Biochemist: The target is a PAS domain-containing protein from Skermanella, and the sequence may cover only one domain of it. PAS domains are widespread sensory modules. Our 82-residue minibinder covers a surface built from the target's N-terminal helix, the loop and strand that follow, and one face of a helix from later in the chain. What kind of surface is that?

Structural biologist: A mixed one. The short N-terminal helix offers greasy side chains with an acidic residue among them, the loop carries an exposed aromatic ring, and the later helix is largely polar and charged. Everything we say here is computed: a structure prediction model supplies the poses, and its interface score, not a laboratory assay, decides how each variant is labelled. Whether any of these designs really binds is unknown.

Biochemist: Here are the two chains.

Target sequence: MLLNDLKQITVNSFGIAEEVVDSTVVARSPFQSRLTEQLFRWWEKVSVDGIPQWSAFDITSHPALASNIYIVKALDCGSFQLRLYGERAIQIIGHNATGEVITSTSQGAISEHLHSYFTRVLAAGKCWRCRGPLLYAGREHRQFESIDIPMCRYGPEPDTILGVIDLLK
Starting binder sequence: MAKIEVEVEKLKSSANLIIKVDGRIVHVIFVIPETWKKPLEELIKKIEAKSPDNRELLKKLREAKKEIEEHFKELEEKEKKQ

Predicted structure:
């Protein structure tokens, strides 16, 4: 009973709802974007035996996702580097974040949120979904949906996040 | 039977309220000084409505809310001192 109460998501100070997502959550609250749902269904298939290896993801099998993809790399120092943003993902967030580093001693609440969130995604070893207003460039009336998947790429522990972000109508 | 913990992670300019069940994080609410009350009050109201008998959880949530309030007051005092 209590676990069900906790699964009813409240939004944070930015108006963003964040949740670990599995088939039970999807039954209660279906994806609003076909793109985030497509990546989730891929993750369901490849995560049966644990956290997926980077080599399991083949973008040529998912051409619809290519422009909405971003990649986050965990650095040895505990920071995160934003590695790749597709053209649509750049349009949605309002700038090309490729190369930016998010540190644990972050330079404001947005960076602190991102660092904390990426840390949780890797630590949980599970798929996370976010919904809420865009925080950037005066687009607070626009809603997004994103999914973030922890993966192993450079070592045996989760060190990479494969994400998809989409605008909702 | 399940062990429920409520923790506060204090950050440089923000905070997280974290709920764990048997050591696993099940819920996290990120808050900032400008808008921290509404998310935390909504969470507490939902638990009060759906699990009013869980007095220990509600006590832990109210204690965490106070801890977050105190953290943000300390941050405000630091900014006045430059």
């Amino acid at each position: 009973m209590l676990l069900n109460d906790l699964k009813q998501i409240t939004v944070n100070s930015f108006g963003i709802a964040e949740e670990v997502v599995d088939s039970t959550v999807v039954a209660r609250s279906p994806f609003q974007s076909r793109l985030t749902e497509q990546l989730f269904r891929w993750w369901e298939k490849v995560s049966v035996d644990g956290i997926p290896q980077w080599s399991a993801f083949d973008i040529t099998s998912h051409p619809a996702l290519a422009s909405n993809i971003y990649i986050v790399k965990a650095l040895d120092c505990g920071s995160f580097q934003l590695r790749l943003y597709g053209e649509r993902a750049i349009q949605i967030i309002g700038h090309n974040a490729t190369g930016e580093v998010i540190t644990s001693t972050s330079q404001g609440a947005i960076s602190e949120h991102l660092h904390s969130y990426f840390t949780r995604v890797l630590a949980a070893g599970k798929c996370w979904r976010c919904r809420g207003p865009l925080l950037y460039a005066g687009r607070e009336h626009r809603q997004f949906e994103s999914i973030d998947i922890p993966m192993c790429r450079y070592g045996p522990e989760p060190d990479t996040i494969l994400g998809v972000i989409d605008l909702l109508k | 039977m399940a062990k429920i913990e409520v923790e506060v992670e204090k950050l440089k300019s923000s905070a997280n309220l974290i709920i764990k069940v048997d050591g696993r994080i099940v819920h996290v609410i990120f808050v900032i000084p400008e808008t921290w009350k509404k998310p935390l009050e909504e969470l507490i109201k939902k638990i009060e409505a759906k699990s009013p008998d869980n007095r220990e959880l509600l006590k832990k949530l109210r204690e965490a809310k106070k801890e977050i309030e105190e953290h943000f007051k300390e941050l405000e005092e630091k900014e006045k001192k430059q």

Structural biologist: In the starting model, the binder's Ser13 and Ser14 hydrogen-bond to the target's Glu112, and its Ile19 and Val21 rest on the target's Leu6 and Leu3. The binder's Phe30 sits among the target's Asn12, Phe14, Ala109, Glu112 and His113.

Biochemist: Start with strand 1 of the binder: glutamate 9 to aspartate. The charge stays and the side chain gets shorter.

Structural biologist: It is predicted to be harmless, level with the starting design, which stays the current lead. Glu9 has only a slight contact with the target's Ser116, and Asp9 has none that lasts. With so little contact to lose, a neutral result is unsurprising.

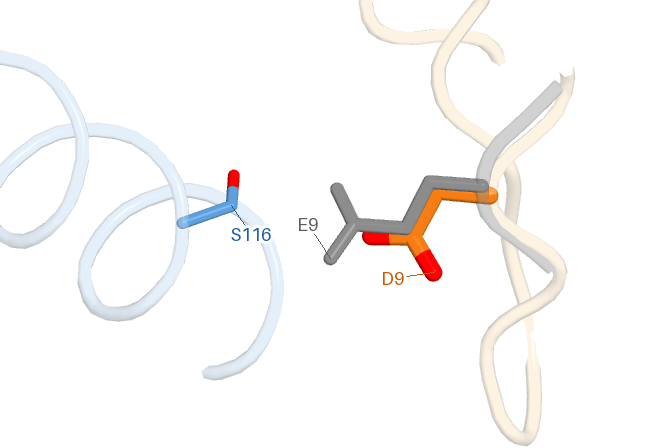
Glutamate 9 to aspartate in the binder, with the old side chain in gray, the new one in orange and the target's Ser116 in blue. The close-ups each come from a single predicted structure, whose polar contacts are dashed; the description keeps to bonds found in a majority of the models.

Biochemist: Next, lysine 50 to asparagine, in a binder loop. Lys50 lies against the target's Asp5 and hydrogen-bonds to its Gln8.

Structural biologist: The calculation sees no real change, so the lead stands. Asn50 is shorter and uncharged, and it keeps neither contact. The likely inference is that those contacts add little to the predicted affinity.

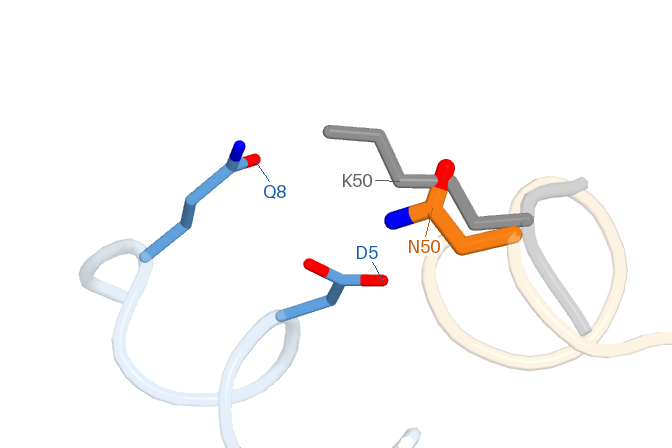
Lysine 50 to asparagine in the binder, shown with the target's Asp5 and Gln8.

Biochemist: Now the loop just before the two serines: lysine 12 to proline. Lys12 only grazes the target's Thr105, Ser106 and Glu112.

Structural biologist: This mutation is favored by the calculation, and the variant becomes the current lead. Pro12 settles more firmly against the target's Ser106 and Glu112, while the binder's Lys46 now rests on the target's Gln8. The closer contact may contribute, but it is modest and doesn't prove the cause.

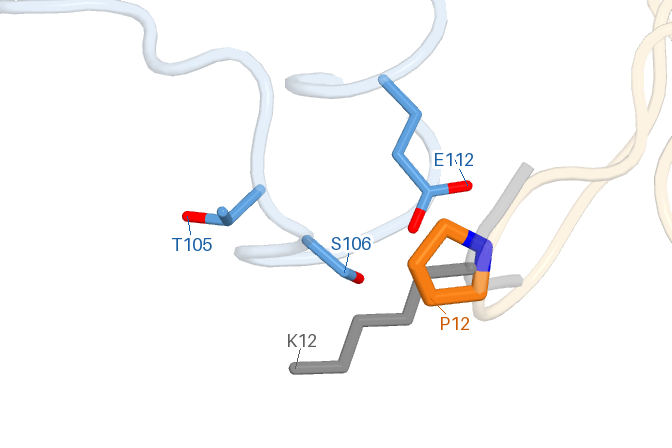
Lysine 12 to proline in the binder, shown with the target's Thr105, Ser106 and Glu112.

Biochemist: The next variant has three mutations: serine 13 to tyrosine, serine 14 to asparagine, and proline 39 to valine. The serines face the target's Glu112, and Pro39, on helix 1, touches the target's Asn12.

Structural biologist: Together they are expected to reduce affinity, so the lead is kept. Tyr13 reaches the target's Gly108 and Ala109 but keeps only its backbone hydrogen bond to Glu112. Asn14 preserves both of its bonds there, and Val39 hardly meets Asn12. The whole pose moves, and the binder's Val28 comes away from the target's Arg120. Tyrosine's bulk could be what disturbs the fit, though the three mutations can't be separated.

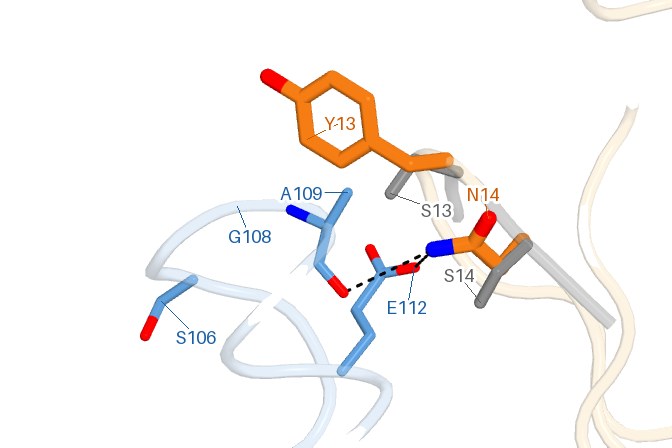
Serine 13 to tyrosine and serine 14 to asparagine in the binder, shown with the target's Ser106, Gly108, Ala109 and Glu112.

Biochemist: Then leucine 43 to serine, on helix 1, where the side chain brushes the target's Thr10.

Structural biologist: It is predicted to be strongly harmful, and the lead doesn't change. Ser43 makes the same faint contact with Thr10, so the direct contact explains little. Elsewhere, the binder's Ile29 leaves the target's Asn12 and Lys46 loses a hydrogen bond to the target's Gln8. Swapping a greasy side chain for a small polar one probably weakens the packing around it.

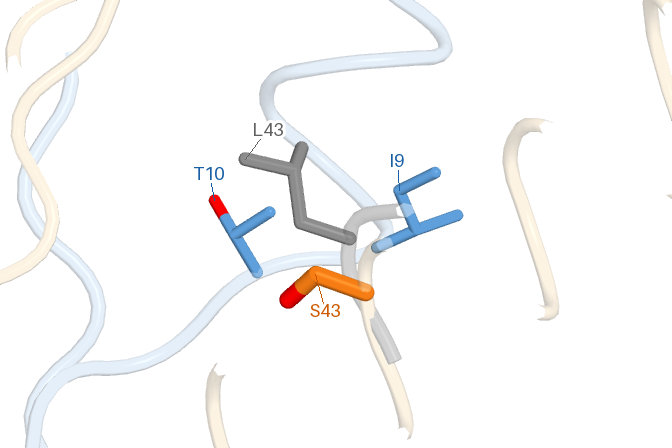
Leucine 43 to serine in the binder, shown with the target's Ile9 and Thr10.

Biochemist: On strand 3, histidine 27 to glutamine. His27 has a weak contact with the target's Thr10.

Structural biologist: This variant outperforms the lead in silico and replaces it. Gln27 lightly touches the target's Leu6, Lys7, Ile9 and Thr10, and the binder's Val21 rests on Leu3 again. Against that, the binder's Lys46 loses its contacts with Gln8. The gains and losses are both small, so the contacts don't clearly account for the improvement.

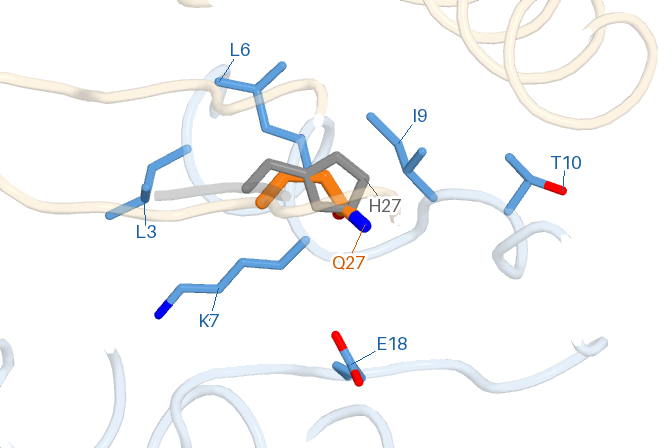
Histidine 27 to glutamine in the binder, shown with the target's Leu3, Leu6, Lys7, Ile9, Thr10 and Glu18.

Biochemist: Another triple: proline 12 to arginine, proline 39 to methionine, and isoleucine 47 to glutamate. Ile47 is a loop residue close to the target's Leu6.

Structural biologist: The set is heavily disfavored by the calculation and isn't carried forward. Arg12 actually gains a salt bridge with the target's Glu112 and hydrogen bonds to the backbone of residues 104 to 106. Met39 moves onto the target's Phe14 and Gly15, but Glu47 makes no lasting contact. The pose shifts, and the binder's Ser14 loses its backbone bond to Glu112. A charged residue beside greasy Leu6 is a plausible weak point, but no single mutation can be blamed.

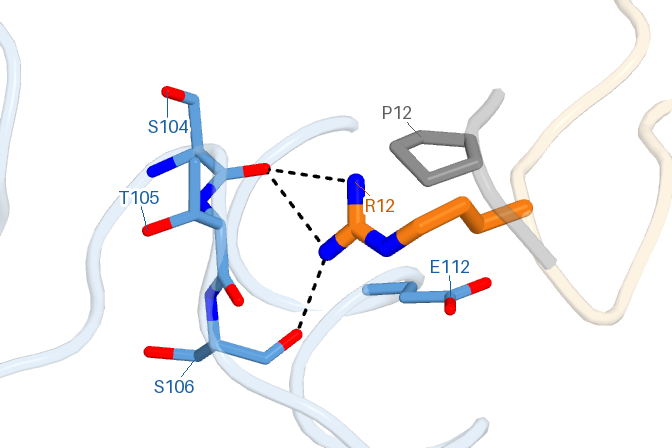
Proline 12 to arginine in the binder, shown with the target's Ser104, Thr105, Ser106 and Glu112.

Biochemist: In the loop after strand 3, threonine 35 to serine. Thr35 hydrogen-bonds to the target's Ser13 through both its backbone and its side chain.

Structural biologist: It ranks level with the lead, which remains in place. Ser35 keeps every one of those hydrogen bonds. Both residues carry a hydroxyl group, and the methyl group that is lost seems to matter little.

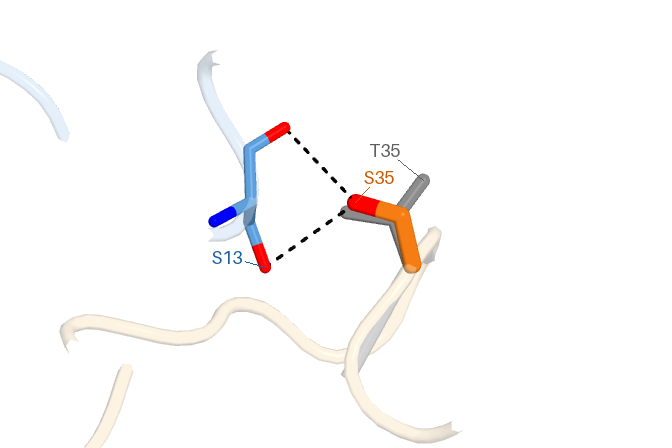
Threonine 35 to serine in the binder, shown with the target's Ser13.

Biochemist: Three more at once: proline 39 to valine, glutamate 48 to aspartate, and serine 51 to arginine. Glu48 has no lasting contact, and Ser51 sits near the target's Leu2 and Asp5.

Structural biologist: Together they are expected to enhance affinity, and this variant is the new lead. Val39 lies against the target's Phe14 and Gly15, Arg51 forms a salt bridge with Asp5, and Asp48 still touches nothing for long. The pose also shifts: the backbones of the binder's Val28 and Phe30 now pair with those of the target's Glu18 and Ile16. The opposite charges of Arg51 and Asp5 suit each other, but the credit belongs to the set.

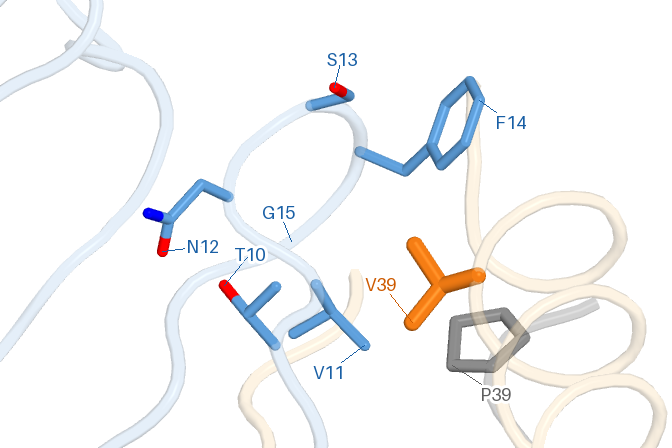
Proline 39 to valine in the binder, shown with the target's Thr10, Val11, Asn12, Ser13, Phe14 and Gly15.

Biochemist: From that lead, valine 21 to isoleucine, valine 39 to alanine, and arginine 51 to aspartate. Val21 is on strand 2, against the target's Leu3.

Structural biologist: The trio underperforms badly in silico, so the lead holds. Ile21 spreads over the target's Leu2, Leu3 and Leu6, which looks like a gain. But Ala39 nearly loses touch with the target, and Asp51 gives up the salt bridge, leaving a negative charge near Asp5. The binder's Glu9 also loses a salt bridge with the target's Arg120. Lost charge pairing is a reasonable suspect, though not an isolated one.

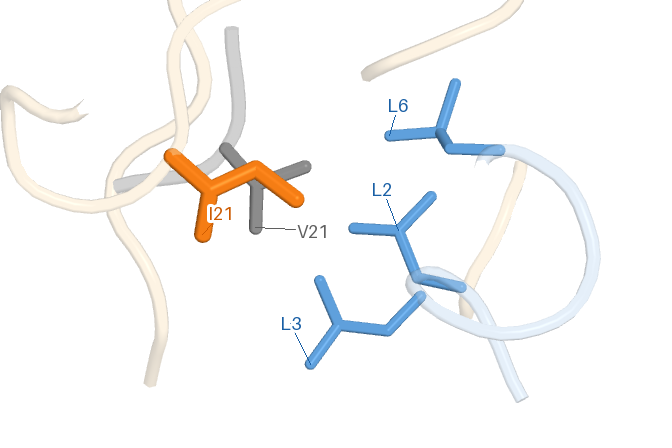
Valine 21 to isoleucine in the binder, shown with the target's Leu2, Leu3 and Leu6.

Biochemist: Glutamate 42 to lysine, on helix 1. Glu42 lies along the target's Phe14.

Structural biologist: This one is predicted to be harmful, and it is dropped. Lys42 doesn't hold on to Phe14, and the pose slips, so the binder's Val28 and Phe30 no longer pair with the target's Glu18 and Ile16. Reversing the charge may unsettle this helix's placement.

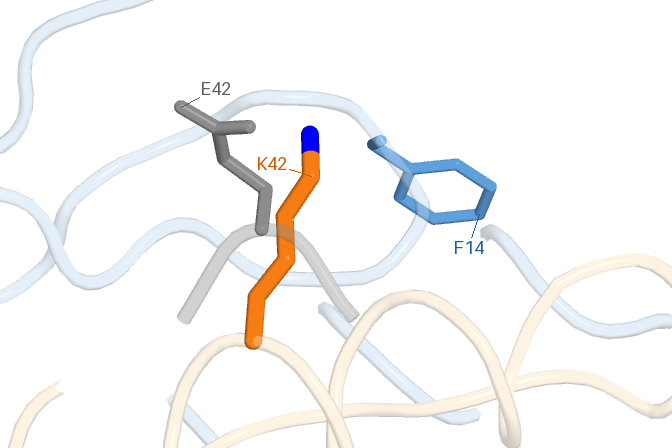
Glutamate 42 to lysine in the binder, shown with the target's Phe14.

Biochemist: One turn further along the helix, lysine 46 to glutamate. Lys46 only skims the target's Ile9 and Thr10.

Structural biologist: The calculation disfavors it, and the lead stays. Glu46 barely reaches the target's Gln8, and the same strand pairing is lost as the pose shifts. The side chain's own contacts are too slight to explain that; the reversed charge is a possible cause.

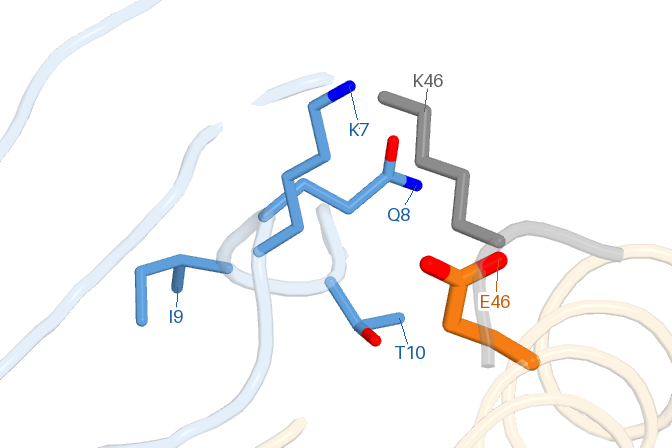
Lysine 46 to glutamate in the binder, shown with the target's Lys7, Gln8, Ile9 and Thr10.

Biochemist: Lysine 38 to leucine, near the start of the same helix. Lys38 also rests on the target's Phe14.

Structural biologist: A large loss is predicted, so it goes no further. Leu38 is greasy, yet it makes no stable contact with Phe14, and the pairing with Glu18 and Ile16 disappears again. Greasiness alone evidently doesn't replace the longer, charged lysine here.

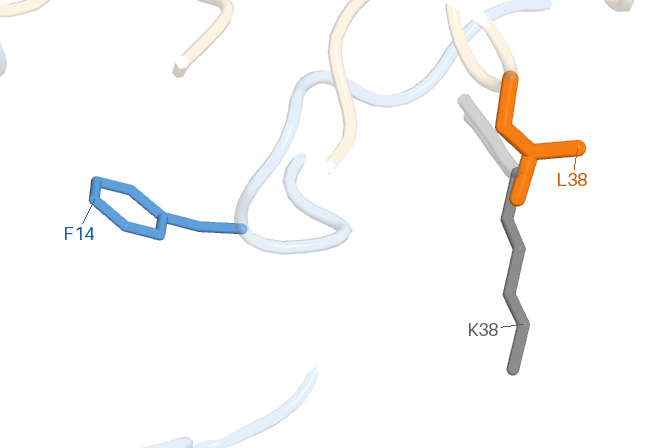
Lysine 38 to leucine in the binder, shown with the target's Phe14.

Biochemist: Proline 12 to arginine, this time alone. Pro12 sits against the target's Glu112.

Structural biologist: On its own it is predicted to be harmless, and the lead is unchanged. Arg12 leaves Glu112 and lies on the target's Thr105 instead. One modest contact replaces another, which fits a neutral result.

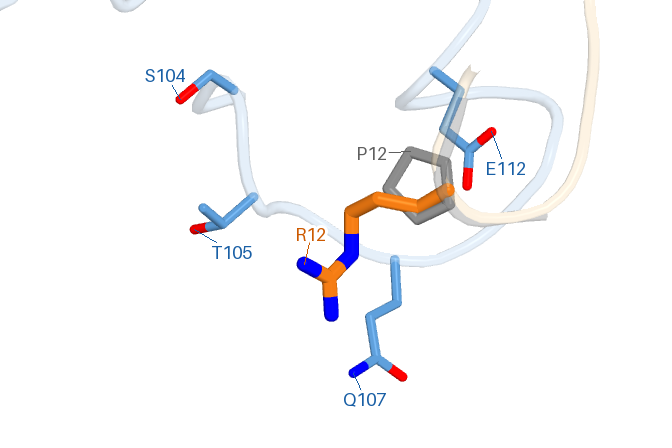
Proline 12 to arginine in the binder, shown with the target's Ser104, Thr105, Gln107 and Glu112.

Biochemist: And phenylalanine 30 to serine, on strand 3. Phe30 packs against the target's Ile16, Ala109, His113 and Leu135.

Structural biologist: It is expected to reduce affinity severely, so the lead stands. Ser30 keeps the backbone pairing with Ile16 and adds hydrogen bonds to the target's Glu18 and His113. What goes is the packing on Ile16, Ala109 and Leu135, and a small polar side chain can't fill an aromatic ring's place.

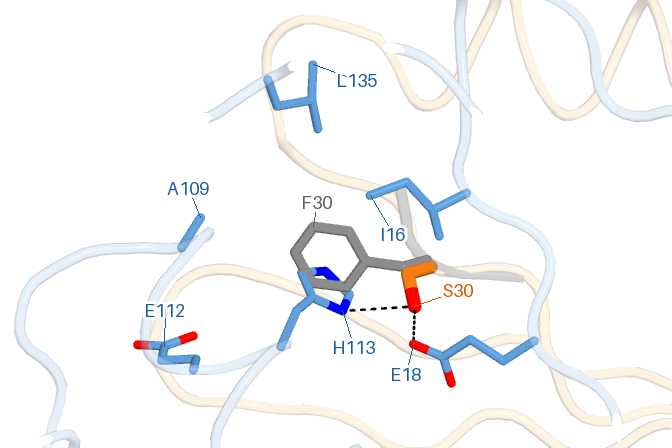
Phenylalanine 30 to serine in the binder, shown with the target's Ile16, Glu18, Ala109, Glu112, His113 and Leu135.

Biochemist: Which design is best overall?

Structural biologist: The one carrying proline 12, glutamine 27, valine 39, aspartate 48 and arginine 51. It is predicted to be far better than the start.

Final binder sequence: MAKIEVEVEKLPSSANLIIKVDGRIVQVIFVIPETWKKVLEELIKKIDAKRPDNRELLKKLREAKKEIEEHFKELEEKEKKQ

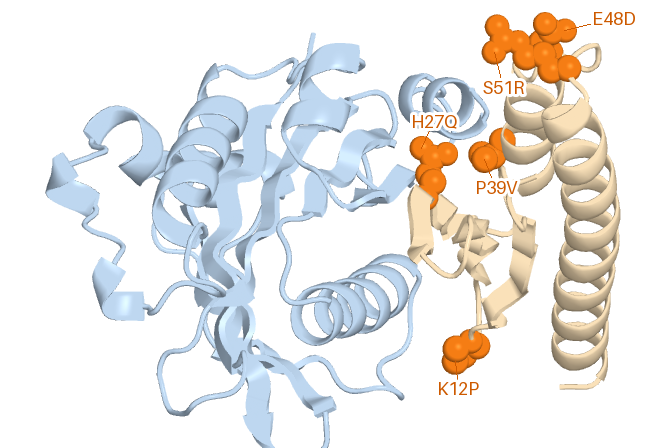
The whole final complex, with the target in pale blue, the binder in pale orange and the side chains that differ from the start as orange spheres.

Biochemist: So what does this target want from a binder?

Structural biologist: The predictions favor a large aromatic at position 30, packed between the target's strand and its later helix, with the backbones of 28 and 30 paired to Glu18 and Ile16. That pairing isn't enough alone, since the failed triple with glutamate 47 had part of it and the serine 30 variant kept it at Ile16. Helix 1 should keep Lys38 and Glu42 along the target's Phe14, a greasy Leu43, and a positive charge at 46.

Biochemist: And the less certain positions?

Structural biologist: Valine at 39 and arginine at 51, facing Asp5, look useful but were only tested in groups. The same caution covers keeping the serines at 13 and 14 for Glu112. Glutamine is preferred to histidine at 27, for unclear reasons. Position 12 accepts proline or arginine, and 9, 35 and 50 tolerated the one change each received. The predictions advise against small polar residues at 30 or 43 and charge reversals at 42 or 46.